Designing a minibinder against YycF

The starting design was a 78-residue minibinder that lay against the bacterial transcriptional regulatory protein YycF, using its first helix, its third helix and a loop.

Target sequence: MSSMVPTETYRLLVVEDDRELAGMVADFLESHGFLAQVEHDGLEAVRRIREEPFDAVILDIGLPNLDGIEVCRAVRPNFDGPILILTARGGEIDEVVALEVGADDYMSKPVRPRALLARLKVHLRRVDASLPHSDNDVLRIGELTINPSCREVTLDGQVIGLTTAEFDLLESLARQAGVVVPRAEIYEQLNGIRYDGLDRSIDLRVSRLRRKLGDDPQNPTMIKSVRGVGYILVARP

Starting design: QKAKIEALLDELLFGKGGIPVGIQPAHLPLEIIAEKRQQSKELRELVKNSDVSEKDKKEFNQYLDDADFFLNKMEENN

This is the structural model for those sequences.
């Protein structure tokens, strides 16, 4: 008889042109319970992501033949899993473009290995069987309903399509509806590491989330900014 | 003490030679690897003897475990 080992091991593609680095990153991820494969070329990465069943992709921007932004743009229409992009230091412009092409997250190099692992786990966690799920875990805030078990959001009965990152942000705010959630707390919940005060990705994600919820970014009524502190999801819209 | 530990950890991870994740080069000279191993050992002692919370001690030790993992891999590749 075969082992009763669970079949929930996630398959990852690490796209990085430095072969030794890619191997060490893959080994690190495998030591933490993932199946990791490496790819060194952007064009080949597109082909593999389309043809092989990966659960998530870690994507360096600096790739030969097709850079990581273009890889993300090419595969996003047919790949629903998390895409985490690694960017060059000081790449705020690259962050905006990465989110526009559908990346679920970005990280500026250099990257702590634990931060990479934590962010990857957060984006994949919604399918992590270690958390019990039931109808009691459904969050209801006015006309907004959030079901973490199936990662579904409805507003006024209409399904709202969110990326993994947008869903995670909304859930984080909704669990503390009516309470101001500091940026540092949001950052740590979403990224699994401490907030350094310089990462502005939360603000960009809030702006995109507002738009998808029909919450006017210029005059919001659902997700409000508290200057110098953080964000609040209004408990009674 | 927490801020001091965080600064020393950042120096270990991002100082000369760096522990690369998504950054070149992945290859360090053996003498630099040995230097970083000593830094990791000293930082573990500092964490152990610090007055930071037990949650913080656990987190710092996880970062050090990760650094040691990559140092081991780099040494194997030499």
């Amino acid at each position: 008889m075969s082992s009763m080992v669970p079949t929930e091991t996630y398959r990852l593609l690490v796209v990085e042109d430095d072969r030794e680095l890619a191997g060490m990153v893959a080994d690190f991820l495998e030591s933490h319970g993932f199946l990791a494969q490496v790819e060194h070329d952007g064009l080949e990465a597109v082909r593999r992501i389309r043809e092989e069943p990966f659960d998530a992709v870690i994507l360096d921007i600096g790739l030969p033949n097709l850079d990581g932004i273009e890889v993300c743009r090419a595969v996003r229409p047919n790949f629903d899993g998390p895409i985490l992009i690694l960017t060059a230091r000081g790449g705020e412009i690259d962050e905006v473009v990465a989110l526009e092409v559908g990346a679920d997250d970005y990280m500026s190099k250099p990257v702590r290995p634990r931060a990479l692992l934590a962010r990857l786990k957060v984006h994949l966690r919604r399918v992590d069987a270690s958390l019990p799920h039931s109808d009691n875990d459904v969050l209801r805030i006015g006309e907004l309903t959030i079901n973490p078990s199936c990662r579904e959001v409805t507003l006024d009965g209409q399904v709202i399509g969110l990326t993994t990152a947008e869903f995670d942000l909304l859930e984080s705010l909704a669990r503390q509806a009516g309470v101001v959630v500091p940026r540092a707390e949001i950052y740590e919940q979403l990224n699994g590491i401490r907030y350094d005060g310089l990462d502005r990705s939360i603000d960009l994600r809030v702006s995109r989330l507002r738009r998808k919820l029909g919450d006017d970014p210029q005059n919001p009524t659902m997700i409000k900014s508290v200057r110098g502190v953080g964000y609040i999801l209004v408990a009674r819209p | 003490q927490k801020a001091k530990i965080e600064a020393l950890l950042d120096e270990l991870l991002f100082g000369k030679g760096g522990i690369p994740v998504g950054i070149q080069p992945a290859h360090l000279p053996l003498e630099i690897i040995a230097e970083k191993r000593q830094q990791s050992k000293e930082l573990r002692e500092l964490v152990k003897n610090s007055d930071v919370s037990e949650k913080d001690k656990k987190e710092f030790n996880q970062y050090l475990d990760d650094a040691d993992f990559f140092l081991n891999k780099m040494e194997e590749n030499n």

All structures and changes in binding described here were predicted by computation, and none was confirmed by measurement.

On binder helix 3, Phe69, Phe70 and Met74 covered a largely nonpolar patch around target Met24, Phe28 and Pro113. Beside them, binder Asp66 and Lys73 formed salt bridges with target Arg114 and Asp27, respectively. The binder loop, from Pro20 to His27, reached target Asp18, Glu20, Leu21 and the stretch from Lys109 to Leu116. On helix 1, binder Asp10, Leu13 and Phe14 met target Arg112, while binder Glu6 joined Asp56 and Glu59 of helix 3 in pairing with target Arg194.

1. Our model estimated that D10L greatly diminished binding. Asp10 on binder helix 1 had formed a salt bridge with target Arg112, and the leucine variant could not be placed reliably. Replacing a carboxylate with a hydrocarbon probably deprived a basic surface of a charge partner. The starting design remained the working design.

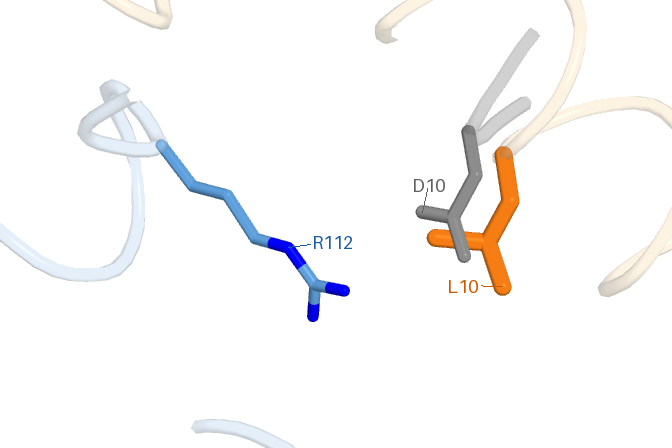
D10L is shown near target Arg112, with the old side chain gray, the new one orange and the target residue blue. Throughout, dashed lines are the polar contacts of just the one model drawn; the description keeps to bonds found in a majority of the models.

2. After Q24E, the predicted affinity was lower. Gln24 in the binder loop had rested against target Asp18, so a negative charge there may have been repelled. The variant's position was too uncertain to check this, and glutamine stayed.

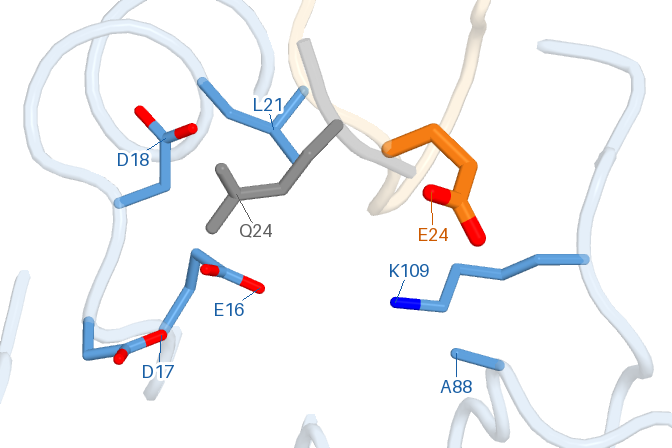
Q24E is shown with nearby target residues, including Glu16, Asp17, Asp18 and Lys109.

3. In the calculations, F70Y seemed to hurt binding. Phe70 on binder helix 3 had nestled among target Met24, Val25, Phe28 and Pro113. No dependable arrangement emerged for the variant, but tyrosine's hydroxyl was plausibly costly to bury among these nonpolar side chains. The substitution was dropped.

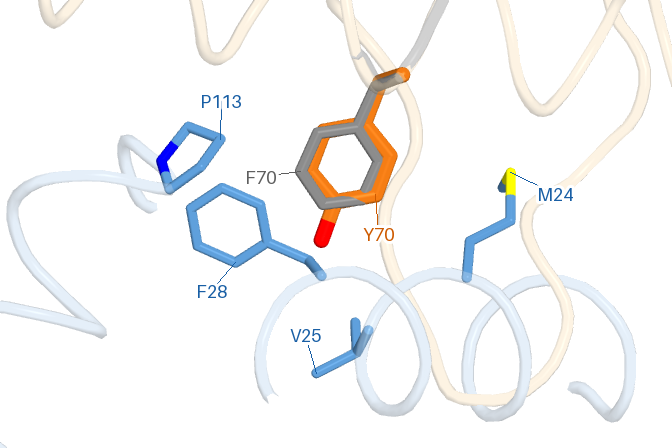
The F70Y variant is laid onto the earlier design's pose beside target Met24, Val25, Phe28 and Pro113.

4. Introduced into the working design, V21R was predicted to loosen binding. Val21 in the binder loop had touched target Val111, Pro113 and Leu116. A long, charged arginine probably suited that hydrophobic surface poorly, although how the variant sat was unclear. Valine was retained.

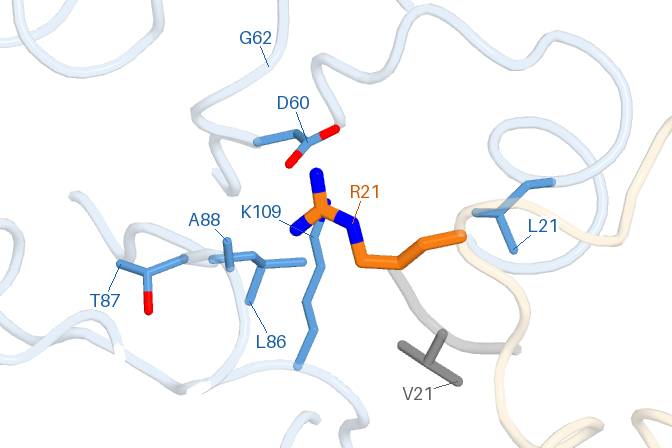
The V21R variant is laid onto the earlier design's pose, with target residues including Leu21, Asp60, Leu86 and Lys109.

5. In the D56A variant, modelled recognition of the target was essentially intact. Asp56 on binder helix 3 had paired with target Arg194, whereas alanine made no lasting contact. The salt bridge appeared dispensable, perhaps because other binder acids also served that arginine. The working design was unchanged.

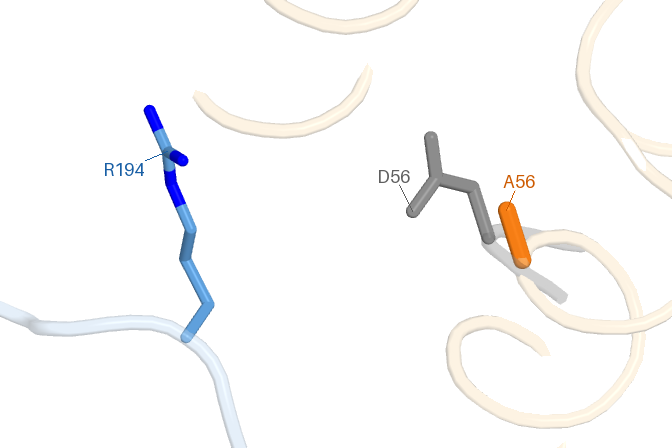
D56A is shown with target Arg194.

6. The sequence containing P20K was predicted to bind about as tightly as the working design. Pro20 in the binder loop had leaned on target Leu21, and lysine lay against target Pro110 instead. The exchange was apparently an even one, and it was not carried forward.

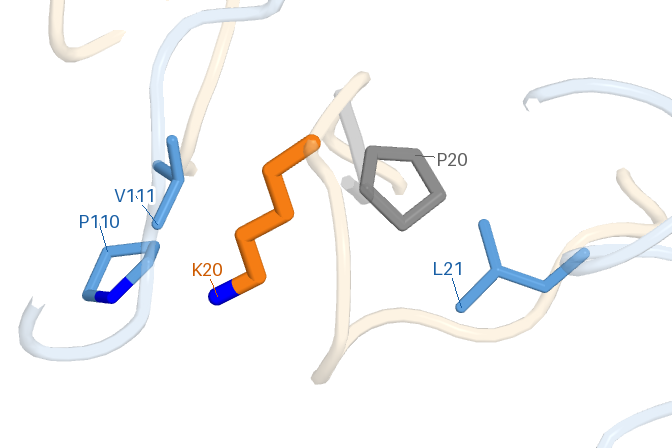
P20K is shown with target Leu21, Pro110 and Val111.

7. Our model estimated that Y63E greatly boosted binding. Tyr63 on binder helix 3 had rested against target Arg114. Glutamate kept that contact and added salt bridges to target Arg112 and Arg194. Meanwhile, binder Asp10 switched its salt bridge from Arg112 to Arg194, and binder Glu6 went from pairing with Arg194 to simply touching it. An acid within this cluster of arginines probably matched its charge much better than a neutral ring had. Y63E entered the working design.

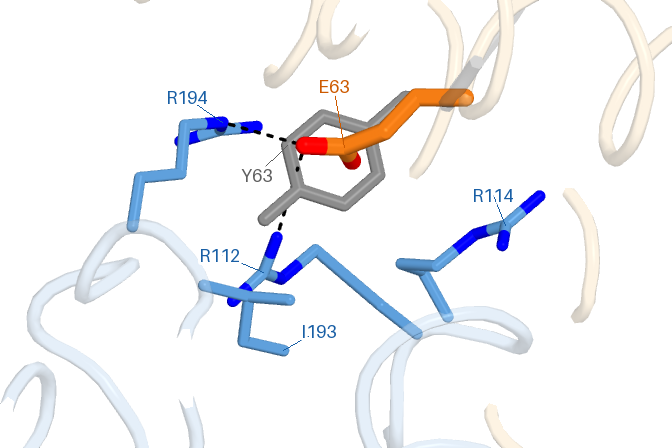
Y63E is shown with target Arg112, Arg114, Ile193 and Arg194.

8. After F70Y, now tried alongside Glu63, the computed affinity was far lower. Both rings at binder position 70 contacted target Met24, Phe28 and Pro113, so a lost partner did not explain the drop. As in trial 3, the likely cost was a hydroxyl in nonpolar surroundings. Phe70 stayed.

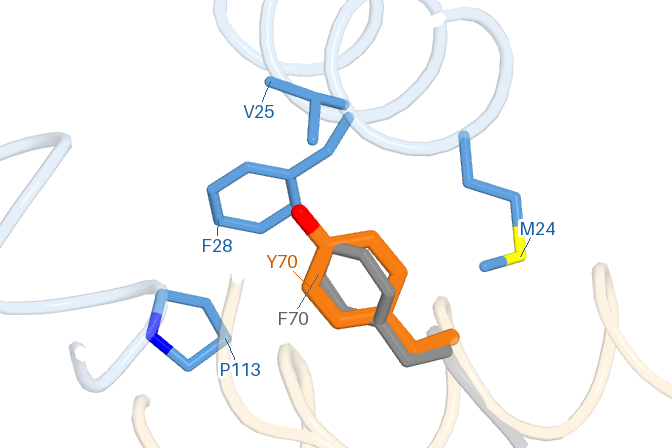
F70Y is shown with target Met24, Val25, Phe28 and Pro113.

9. In the calculations, L13Y seemed roughly neutral for binding. Leu13 on binder helix 1 had lain against target Arg112, and tyrosine also reached target Pro113. Binder Asp10 returned to Arg112 and binder Pro20 met target Leu21, but target Arg194 lost its salt bridges with binder Asp10 and Glu63 and its contact with Glu6. These gains and losses may have cancelled, and leucine was kept.

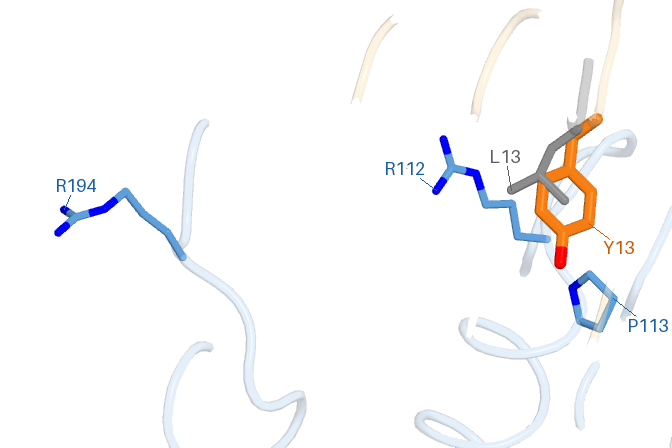
L13Y is shown with target Arg112, Pro113 and Arg194.

10. Built into the working design, F60E loosened predicted binding. Phe60 on binder helix 3 had only grazed target Arg194, and glutamate found no stable partner on the target. Binder Asp10 and Glu63 both lost their salt bridges to Arg194. The ring may have helped to position those acids, or the extra charge may have disturbed them. The substitution was set aside.

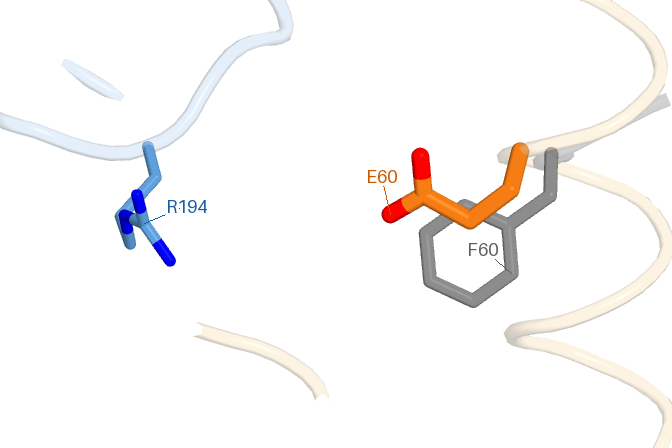
F60E is shown with target Arg194.

11. In the P25N variant, modelled recognition of the target was far better. Pro25 in the binder loop had made no persistent contact, and asparagine just brushed target Leu21 and Met24. Elsewhere, binder Asn77 gained contact with target Glu20, and binder Phe69 left target Ser31. These small changes did not explain so large a gain. Removing proline's backbone constraint may have let the loop settle more favorably. P25N joined Y63E in the working design.

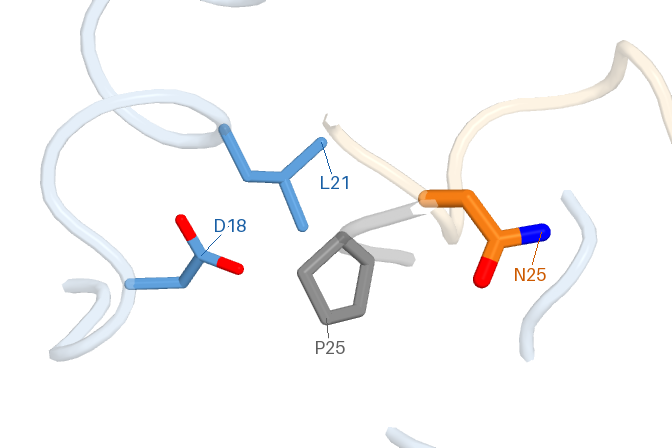
P25N is shown with target Asp18 and Leu21.

12. The sequence containing L13Y, this time with Asn25 present, was predicted to bind more loosely. Tyrosine again added target Pro113 to leucine's contact with Arg112, but the binder shifted on the target. Binder Asp10 gained a salt bridge to Arg112 and binder Val21 reached Pro113, while binder Pro20 lost target Pro110. Together with trial 9, this suggested that the larger ring offered no net benefit and that its cost depended on the nearby loop. Leu13 remained.

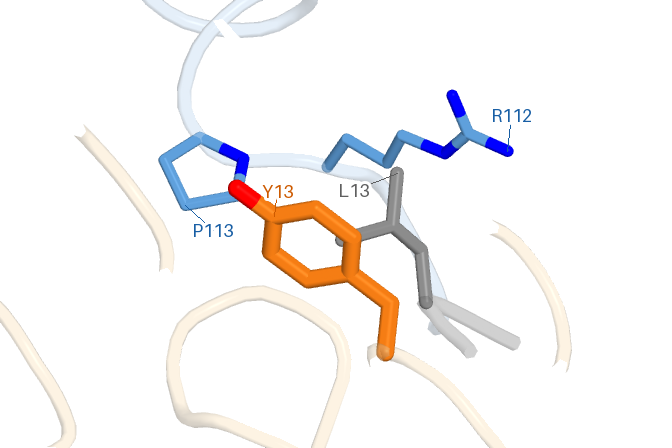
L13Y is shown with target Arg112 and Pro113.

13. Our model estimated that I23E diminished binding. In the working design, Ile23 of the binder loop lay against target Pro113 and Leu116 and shared a backbone hydrogen bond with target Val111. Glutamate lost these and only skimmed target Pro110. Binder Val21 took up the contacts with Pro113 and Leu116, and binder Gln24 parted from target Lys109. The charge was probably unwelcome on this hydrophobic surface and drew the backbone away with it. Isoleucine was retained.

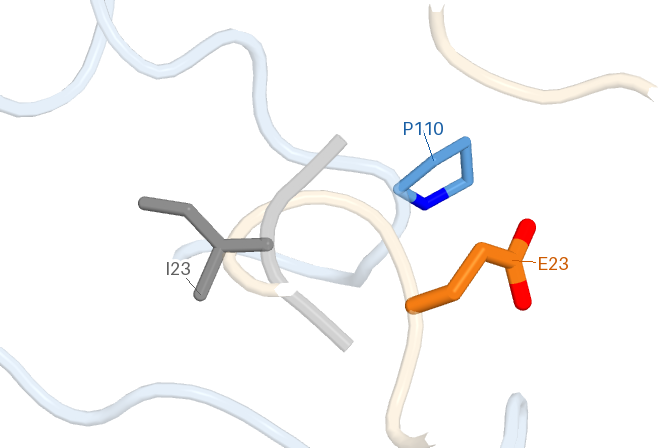
I23E is shown near target Pro110, with the old binder laid onto the new pose.

14. After F14L, the predicted affinity was higher. Phe14 on binder helix 1 had touched target Pro110 and Arg112 in the working design. Leucine kept both and added target Val111, suggesting that a smaller, branched side chain followed this target loop more closely. F14L was carried forward.

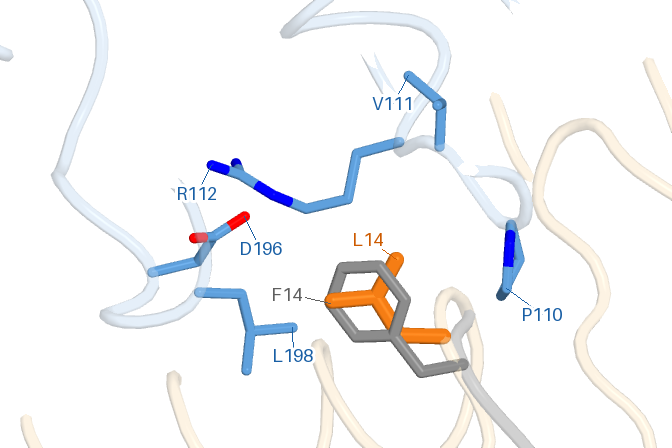
F14L is shown with target Pro110, Val111, Arg112, Asp196 and Leu198.

15. In the calculations, M74Y seemed to hurt binding. Met74 on binder helix 3 had contacted target Met24, and so did tyrosine, leaving no explanation in the contacts alone. A rigid ring may have fitted less well than a flexible chain. Methionine stayed.

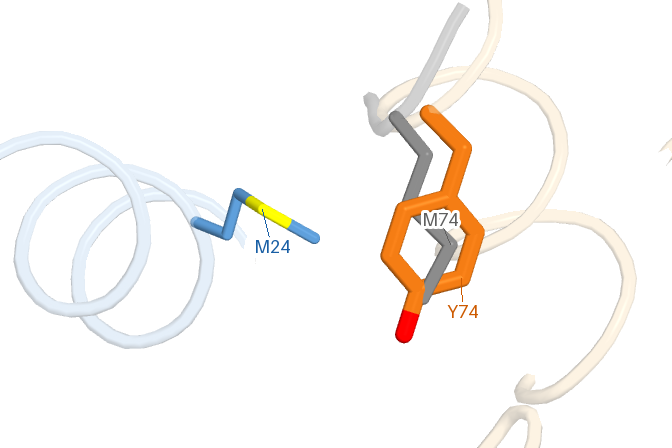
M74Y is shown with target Met24.

The best design overall combined F14L, P25N and Y63E. It was predicted to bind far better than the starting design, and its interface was modelled with confidence.

Final design: QKAKIEALLDELLLGKGGIPVGIQNAHLPLEIIAEKRQQSKELRELVKNSDVSEKDKKEFNQELDDADFFLNKMEENN

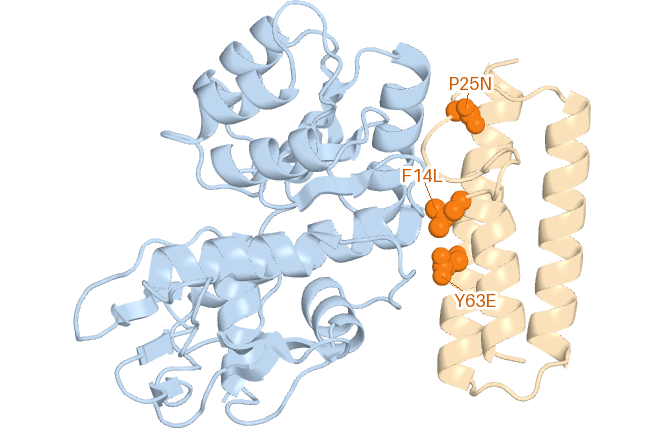
The final complex is shown with the target pale blue, the binder pale orange and the side chains changed by F14L, P25N and Y63E as orange spheres.

Taken together, the predictions favored well-placed acids facing the target's arginines: binder Glu63 against Arg112 and Arg194, Asp10 against Arg194, and Asp66, which was never varied, against Arg114. Placement seemed to matter more than total charge, since binder Asp56 was dispensable and glutamate was disfavored at position 60, as it was at position 24 near target Asp18.

On the target's nonpolar surfaces, the predictions favored hydrophobic side chains of suitable shape. Binder Phe70 covered target Met24, Phe28 and Pro113, with Met74 alongside. Binder Ile23 met target Val25, Pro113 and Leu116 while hydrogen bonding to the Val111 backbone, and binder Leu14 lay along target Pro110 to Arg112. In the binder loop, asparagine was preferred to proline at position 25. The predictions argued against replacing binder Asp10 with leucine, putting arginine at 21 or glutamate at 23, and introducing tyrosine at 70, at 74 or, once Asn25 was present, at 13.